# A nanobody against a TNase-like protein from Oscillatoriales

Target, a TNase-like domain-containing protein from Oscillatoriales (possibly one domain of it): MKMKVAFITDGDTIGVICPSQFEGNKRLRLVGIDCPERKSVEGQIARDYTYSLCPPNQEIKVVLVTGDRHWGRLVGAVYIEEGIYVNELIVSAGWARAVPEFQIQTPQWERIVKAEEWAKRRKLGIWAEGANSRGSQYK

Starting nanobody, numbered sequentially like the target: QVQLQESGGGLVQPGGSLRLSCAASGFTLDGRVLRWYRQAPGEEREFVAFIPDPYGVTNYADSVKGRFTISRDNGKNTLYLQMNSLKPEDTAVYFCVAYLPGGRESWGQGTQVTVSS

Predicted complex (target, then binder):
């Protein structure tokens, strides 16, 4: 389903526009991944990374998971191009963990797991040792 | 100051090649997602190519796949676009963009590519 990005709330939540399906903006939760809290340093970096993948006005393809489309937020997998899986890229950069409770609902779950293993092995993002290196890099 | 500067554009015959450069100053490209866009007269900017860091999956608009290659040299703080087998429809101003903390965007001023027989 094609949508357009309206805004980025945090690393795993974006605002989307799809006039053919709903009026105005709806929040979309990225299925199968979990970013740090938005208020934390790590959460701000995660948000900036998601922004860089799908900035406002970016056309995206969304694979929706069942959810409240009228009054709640949408849940789904986000692709910016065929083969560019946004949920996977956030995990691969070390800015989200895989959420096994959503394995069945998450398209291409094995890519998410492999991306997390890759980020852990490289000690990226949330897997890094020592808070000082993260703070210095971001500042 | 944060700045991106494109170079390497020019006039080229169909089937020719150009290599665009995008030099960054005031910030480092290391660890950043980078893109090339282009804009032809009277049209909206369109996506050309994408390169993330550290996960190295590149991607391209369908119109340029197999002909263009995006790359980066973090040591030189520079992004590149190698353009081969150029066609008249590739004529546009080419822009690089980097995404900065706080949801900010840095865009270059652009470099003109003209493909004409």
């Amino acid at each position: 389903m094609k949508m357009k990005v309206a805004f980025i709330t945090d690393g795993d939540t974006i605002g989307v526009i799809c006039p053919s399906q709903f009026e105005g903006n709806k929040r979309l939760r990225l299925v199968g991944i979990d970013c740090p809290e938005r208020k934390s340093v790590e959460g701000q970096i995660a948000r900036d990374y998601t922004y860089s993948l799908c900035p406002p006005n970016q056309e995206i393809k969304v694979v929706l998971v069942t959810g409240d489309r009228h009054w709640g937020r949408l849940v789904g997998a986000v692709y910016i191009e065929e083969g560019i899986y946004v949920n996977e890229l956030i995990v691969s950069a070390g800015w989200a963990r895989a959420v096994p409770e959503f394995q069945i609902q998450t398209p291409q779950w094995e890519r998410i797991v492999k991306a997390e293993e890759w980020a852990k092995r490289r000690k990226l993002g949330i897997w890094a040792e020592g808070a000082n290196s993260r703070g210095s890099q971001y500042k | 100051q944060v700045q991106l500067q494109e170079s390497g554009g020019g006039l080229v015959q169909p089937g020719g090649s150009l290599r665009l450069s995008c030099a960054a100053s005031g910030f480092t490209l290391d660890g950043r997602v980078l893109r090339w866009y282009r804009q032809a007269p009277g049209e909206e900017r369109e996506f050309v190519a994408f390169i993330p860091d550290p996960y190295g999956v590149t991607n391209y608009a369908d119109s340029v796949k197999g002909r263009f290659t995006i790359s980066r040299d973090n040591g030189k703080n520079t992004l590149y676009l190698q353009m081969n087998s150029l066609k008249p429809e590739d004529t546009a101003v080419y822009f690089c963009v980097a995404y900065l903390p706080g949801g900010r965007e840095s865009w270059g001023q652009g470099t003109q590519v003209t493909v004409s027989s």

All structures and binding effects described here are computed, and however plausible, none has been measured.

1. The first trial makes the replacement F50E in CDR2. Predicted target engagement is greatly reduced relative to the starting design, and no reliable binding pose emerges. Binder Phe50 rests on the target's Leu53, Ile80 and Leu89. These hydrocarbon side chains offer a carboxylate nothing in return for the water it would shed, which probably explains the loss. The starting sequence remains the working design.

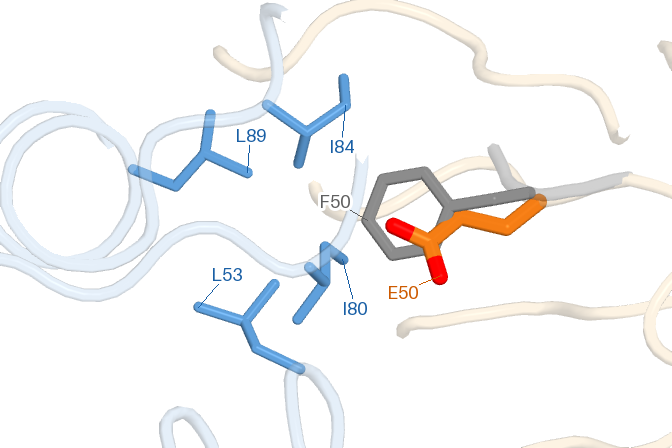
F50E laid onto the earlier pose, with the old side chain gray, the new one orange and target Leu53, Ile80, Ile84 and Leu89 blue. Throughout, dashed lines are the polar contacts of just the one model drawn; some don't hold up in repeat predictions, and the text doesn't count them.

2. G102F, in CDR3, is predicted to be favorable for binding. Binder Gly102 makes a backbone hydrogen bond to target Asp48. Phenylalanine preserves that bond and also lies against target Tyr138, so the gain plausibly comes from added aromatic contact. G102F enters the working design.

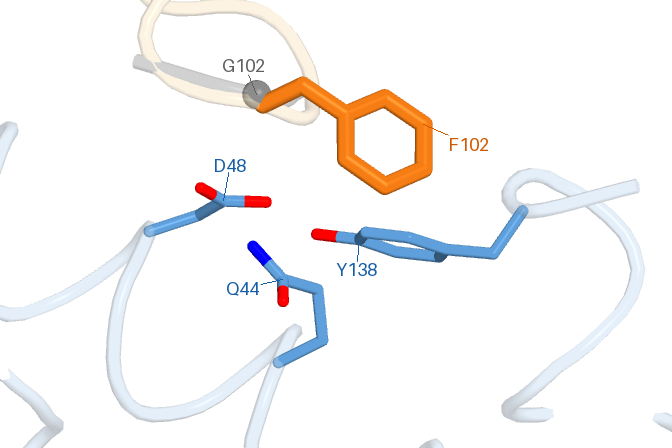
G102F with target Gln44, Asp48 and Tyr138.

3. The combination of R35S, Y55F, G103A and E105R is worth a look, because it is predicted to impair binding severely, leaving no dependable pose. In the working design, binder Arg35 hydrogen-bonds to the backbone of target Ser52 and Leu53. The binder's Tyr55, Gly103 backbone and Glu105 bond to target Glu88, Asp48 and Tyr51, respectively. Serine lacks arginine's reach, phenylalanine lacks the hydroxyl, and E105R reverses a charge. Several polar links are thus at risk together, and no single replacement can be blamed. None is kept.

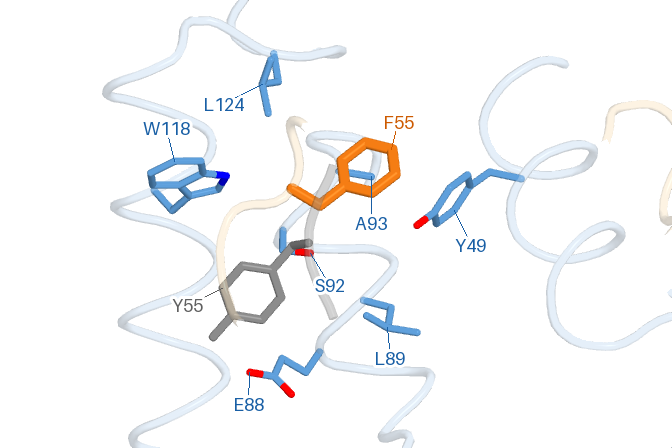
Y55F with nearby target residues, including Glu88, Leu89, Ser92 and Trp118.

4. With T58I, in CDR2, predicted engagement is reduced relative to the working design. Binder Thr58 only grazes target Ile84, and isoleucine finds no lasting contact. Binder Val33 also loses its packing on target Leu53, as does binder Val57 on Ile84. The replacement may therefore act indirectly, by shifting how neighboring residues sit. Thr58 stays.

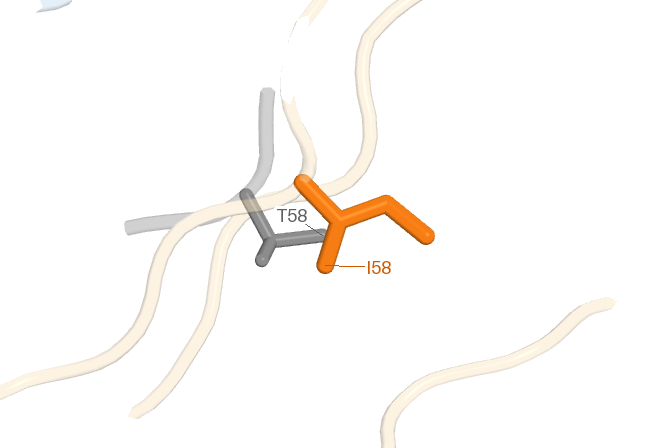
T58I, with no target residue close enough to be drawn.

5. D30S, in CDR1, is computed to be unfavorable for binding. Neither aspartate nor serine holds a persistent contact with the target, so the contacts do not explain the result. Asp30 stays.

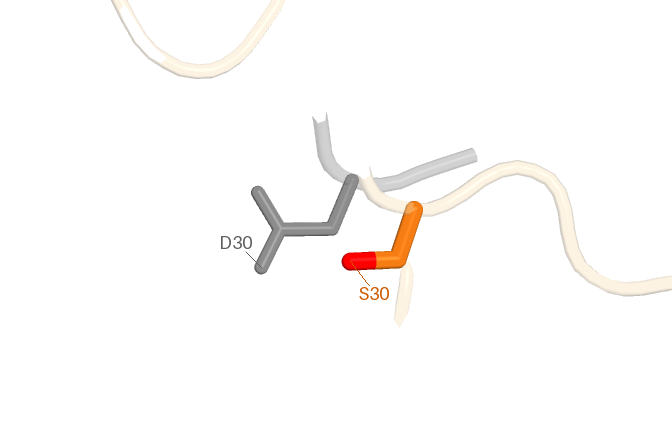
D30S, with no target residue near enough to show.

6. D30S together with P54S and R104G merits a look, because it leaves predicted binding about where it was. Binder Pro54, in CDR2, nestles against target Ala93, Trp118 and Leu124, whereas serine only brushes Trp118. Positions 30 and 104 have no stable contact before or after. Binder Tyr55 gains packing on target Ala115, while several contacts elsewhere lapse. Since D30S alone is unfavorable, the other two replacements may together offset it. The working design is unchanged.

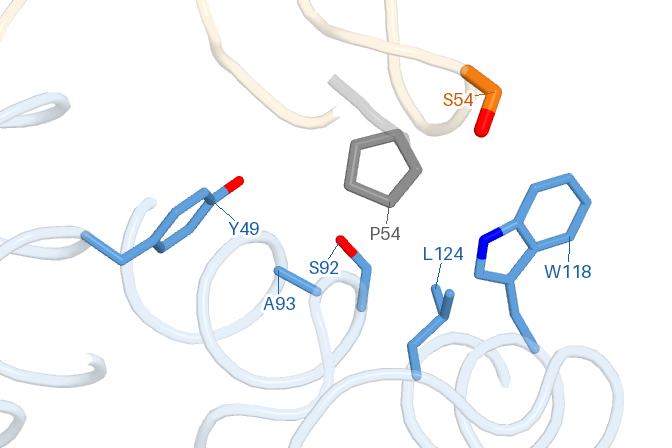
P54S with nearby target residues, including Ala93, Trp118 and Leu124.

7. With P52S, P54S, F102L and R104G, predicted engagement is improved relative to the working design. The two new serines touch the target only lightly, position 52 at Leu89 and position 54 at Trp118, Arg122 and Leu124. Binder Leu102 keeps the backbone bond to target Asp48 but gives up the Tyr138 contact, and position 104 still has no steady partner.

The likelier source of the gain lies elsewhere. Binder Arg35 forms a salt bridge with target Glu81, framework Phe47 packs on the same glutamate, and binder Phe50 gains Leu89 while losing Ile80. Removing two prolines may let CDR2 settle differently, although no replacement is tested alone. All four are carried forward.

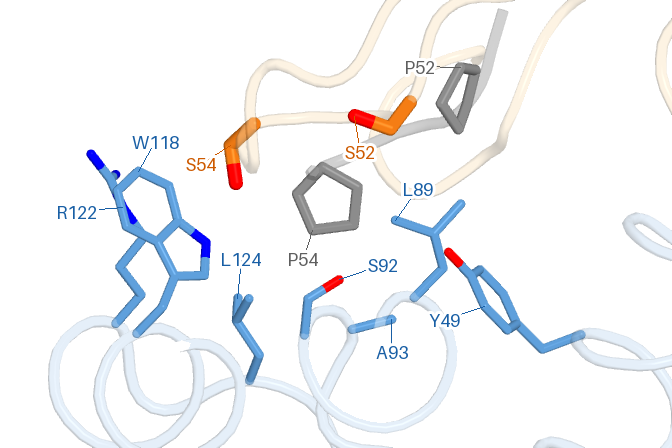
P52S and P54S with nearby target residues, including Leu89, Trp118, Arg122 and Leu124.

8. The set S52V, N59Y and L102H is unfavorable for predicted binding. Binder Asn59, in CDR2, hydrogen-bonds to the backbone of target Glu81, and tyrosine exchanges that bond for packing on Ile80, Glu81 and Ile84. Binder Val52 skims target Tyr49, Leu53 and Leu89, while His102 retains the backbone bond to Asp48. Binder Arg35 gains a hydrogen bond to target Gln58 but loses its salt bridge, and Phe47 leaves Glu81. The added packing apparently cannot repay the disturbed contacts around Glu81. The set is dropped.

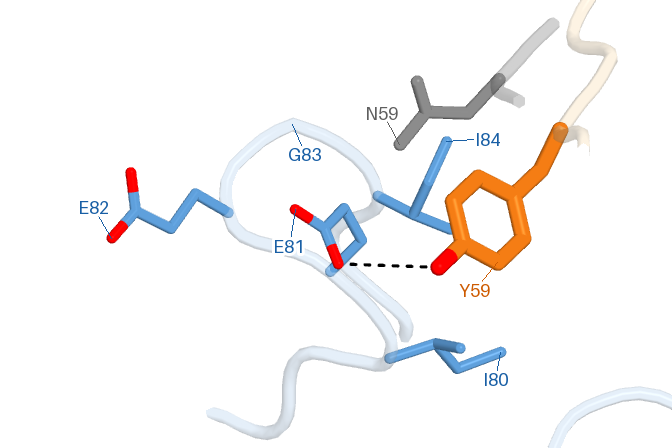
N59Y with target Ile80, Glu81, Glu82, Gly83 and Ile84.

9. The combination of S52F, L102G and G104R deserves a look, because it is predicted to weaken binding sharply. Binder Phe52 packs on target Tyr49, Leu89 and Ala93, where serine made only a glancing contact. Gly102 keeps the backbone bond to target Asp48, and Arg104 finds no steady partner. However, the binder's Arg35 salt bridge and Phe47 contact with Glu81 disappear, and Phe50 trades Leu89 for Ile80. The new ring may gain its contacts by displacing more useful ones. The working design stands.

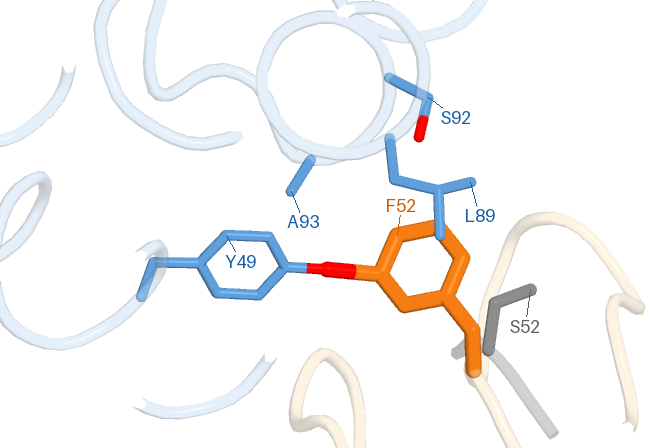
S52F with target Tyr49, Leu89, Ser92 and Ala93.

10. With F50L, predicted engagement is greatly reduced relative to the working design. Binder Phe50 now spans target Leu53, Ile84 and Leu89, while leucine scarcely reaches Ile84. The Arg35 salt bridge, Phe47 packing and Asn59 hydrogen bond to target Glu81 all go, though Asn59 still rests against it. Taken with F50E, this suggests that the site needs the size and flat face of a ring as well as nonpolar character. Phe50 stays.

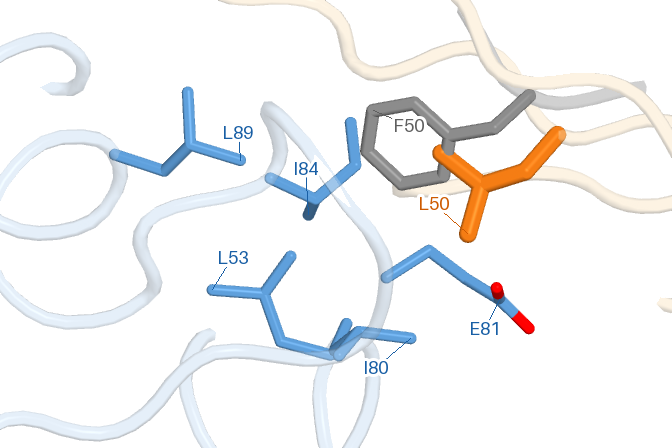
F50L with target Leu53, Ile80, Glu81, Ile84 and Leu89.

11. G31V, R35N, Y99L and L102I together are predicted to be strongly unfavorable, and the complex has no trustworthy pose. Binder Gly31 lies lightly against target Tyr49, where valine may crowd it, and Leu102 bonds to Asp48 through its backbone. Binder Tyr99, in CDR3, covers target Tyr51, Ser52 and Pro55 with a ring that leucine lacks. Asparagine at 35 is short and neutral, so it cannot reproduce the salt bridge to Glu81. Any of these could contribute, and none is adopted.

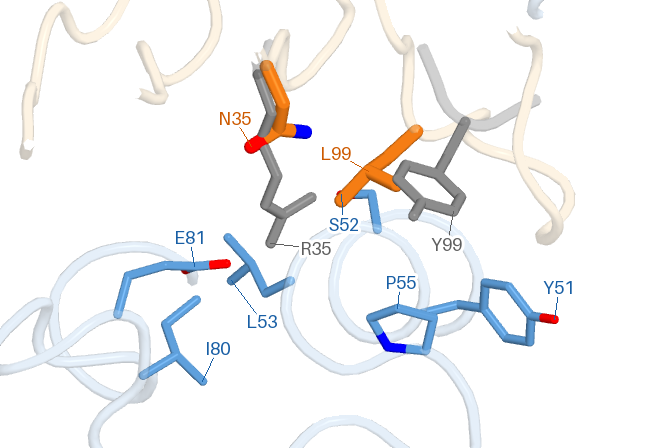
Y99L and R35N laid onto the earlier pose, with target Tyr51, Ser52, Leu53, Pro55, Ile80 and Glu81.

12. The CDR1 set F27P, T28L and R35S is worth examining, because it is predicted to impair binding severely, with no credible pose. Binder Phe27 and Thr28 only brush target Lys139, whereas Arg35 links the backbone of target Ser52 and Leu53 to the Glu81 side chain. Losing the arginine is the likeliest cause, although proline at 27 could also distort the loop. The set is discarded.

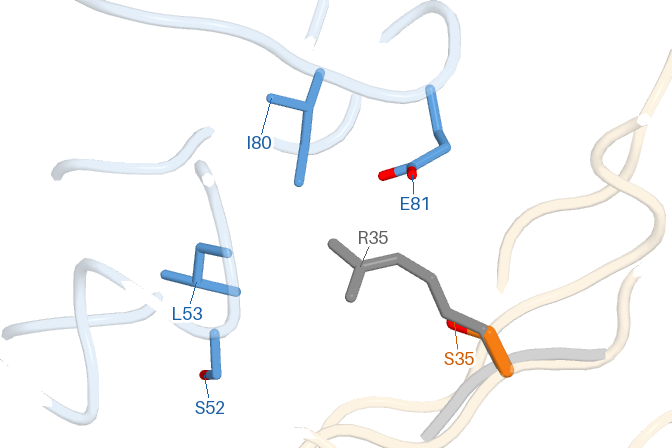
R35S laid onto the earlier pose, with target Ser52, Leu53, Ile80 and Glu81.

13. With S52L, D53N and L102G, predicted engagement is greatly reduced relative to the working design, and no pose is convincing. Binder Ser52 just reaches target Leu89, Asp53 has no lasting contact, and Leu102 bonds to target Asp48 through its backbone. As with valine and phenylalanine, a larger hydrophobic residue at 52 accompanies a loss. Crowding is a reasonable inference, though the other replacements may contribute. Nothing is carried forward.

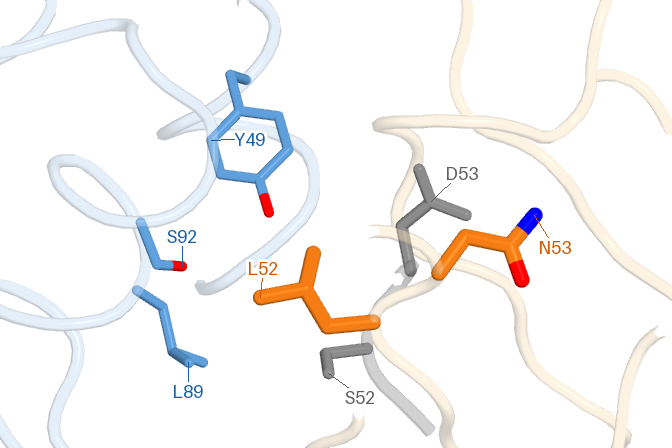
S52L and D53N with target Tyr49, Leu89 and Ser92.

14. The CDR3 set P101W, L102G and G103P is favorable for predicted binding. Binder Pro101 contacts target Tyr138, while tryptophan instead lies against Arg47, Asp48 and Tyr51 on a target helix. Its broad indole ring suits both an aromatic neighbor and the long side chain of arginine. Position 102 loses its backbone bond to Asp48, and position 103 loses its faint contacts with Asp48 and Tyr51. Trp101 is the probable source of the gain, though the adjacent glycine and proline may help position it. All three enter the working design.

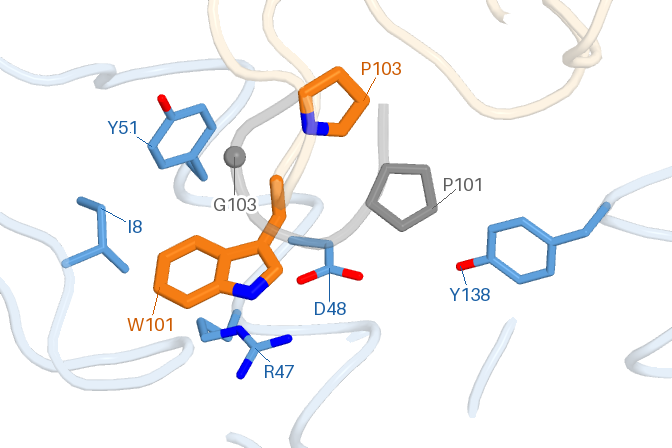
P101W and G103P with nearby target residues, including Arg47, Asp48, Tyr51 and Tyr138.

15. The combination of R35Y, S52L, Y99F and L100I is worth a look, because it is predicted to weaken binding drastically, leaving no reliable pose. Tyrosine at 35 cannot supply the positive charge that pairs with target Glu81, and leucine again adds bulk near target Leu89. The CDR3 replacements are milder: binder Phe99 retains the ring that covers target Tyr51, Ser52 and Pro55, and Leu100 only skims Tyr51. Positions 35 and 52 are the stronger suspects, and the set is dropped.

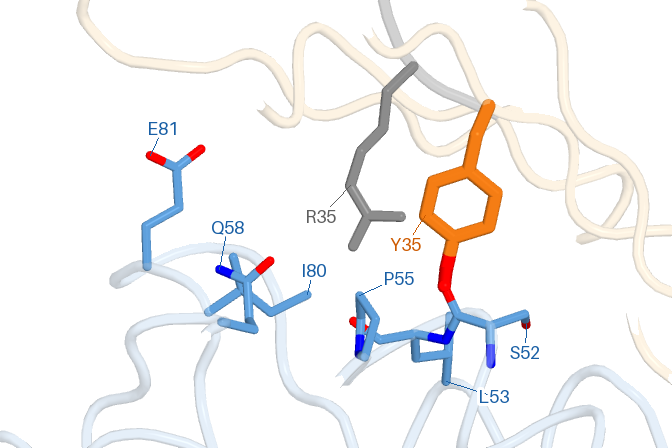
R35Y with nearby target residues, including Ser52, Leu53 and Glu81.

16. With S54D, in CDR2, predicted engagement is comparable to that of the working design. Binder Ser54 lightly touches target Trp118 and Leu124, whereas aspartate forms a salt bridge with Arg122. The pairing brings no clear benefit, perhaps because stripping water from the two charges costs about as much as their attraction returns. Ser54 stays.

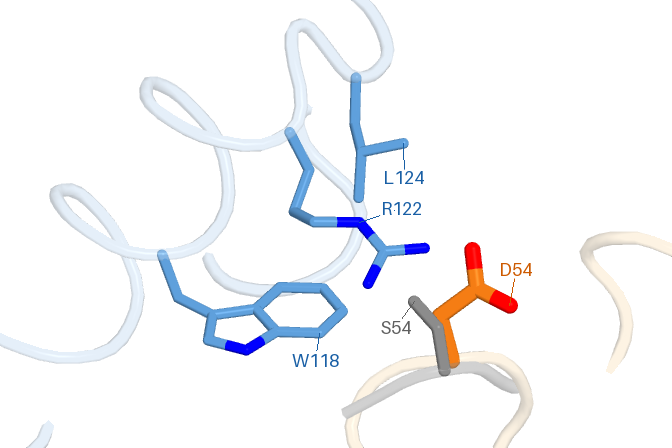
S54D with target Trp118, Arg122 and Leu124.

The best design overall comes from trial 14. It carries P52S, P54S, P101W, G103P and R104G, with position 102 back at glycine. Its interface is modelled with confidence, and it is predicted to bind far better than the start.

Final nanobody: QVQLQESGGGLVQPGGSLRLSCAASGFTLDGRVLRWYRQAPGEEREFVAFISDSYGVTNYADSVKGRFTISRDNGKNTLYLQMNSLKPEDTAVYFCVAYLWGPGESWGQGTQVTVSS

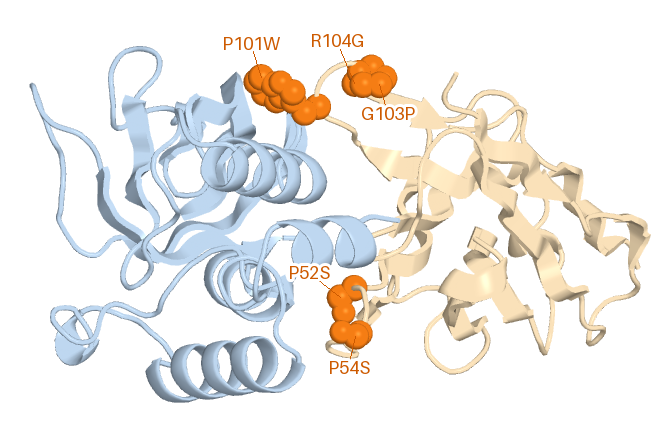
The final complex, with the target pale blue, the binder pale orange and side chains that differ from the start as orange spheres.

For this target, the predictions favor aromatic side chains on several neighboring patches. Binder Phe50 covers target Leu53, Ile84 and Leu89, and neither leucine nor glutamate substitutes for it. Binder Tyr55 lies against Leu89, Ser92, Ala115 and Trp118 and hydrogen-bonds to Glu88. In CDR3, Tyr99 covers target Tyr51, Ser52 and Pro55, while Trp101 covers Arg47, Asp48 and Tyr51.

They also favor a long, positive side chain at binder position 35, where arginine bonds to the backbone of target Ser52 and Leu53 and pairs with Glu81. Every variant lacking it loses its pose, although each carries other replacements too. Binder Phe47 and Asn59 complete the contacts around Glu81.

The predictions argue against hydrophobic residues larger than proline at binder position 52, and for keeping Asp30 and Thr58 despite their lack of firm contacts. Position 54 accepts serine or aspartate. Above all, they disfavor new packing that comes at the expense of the contacts around target Glu81.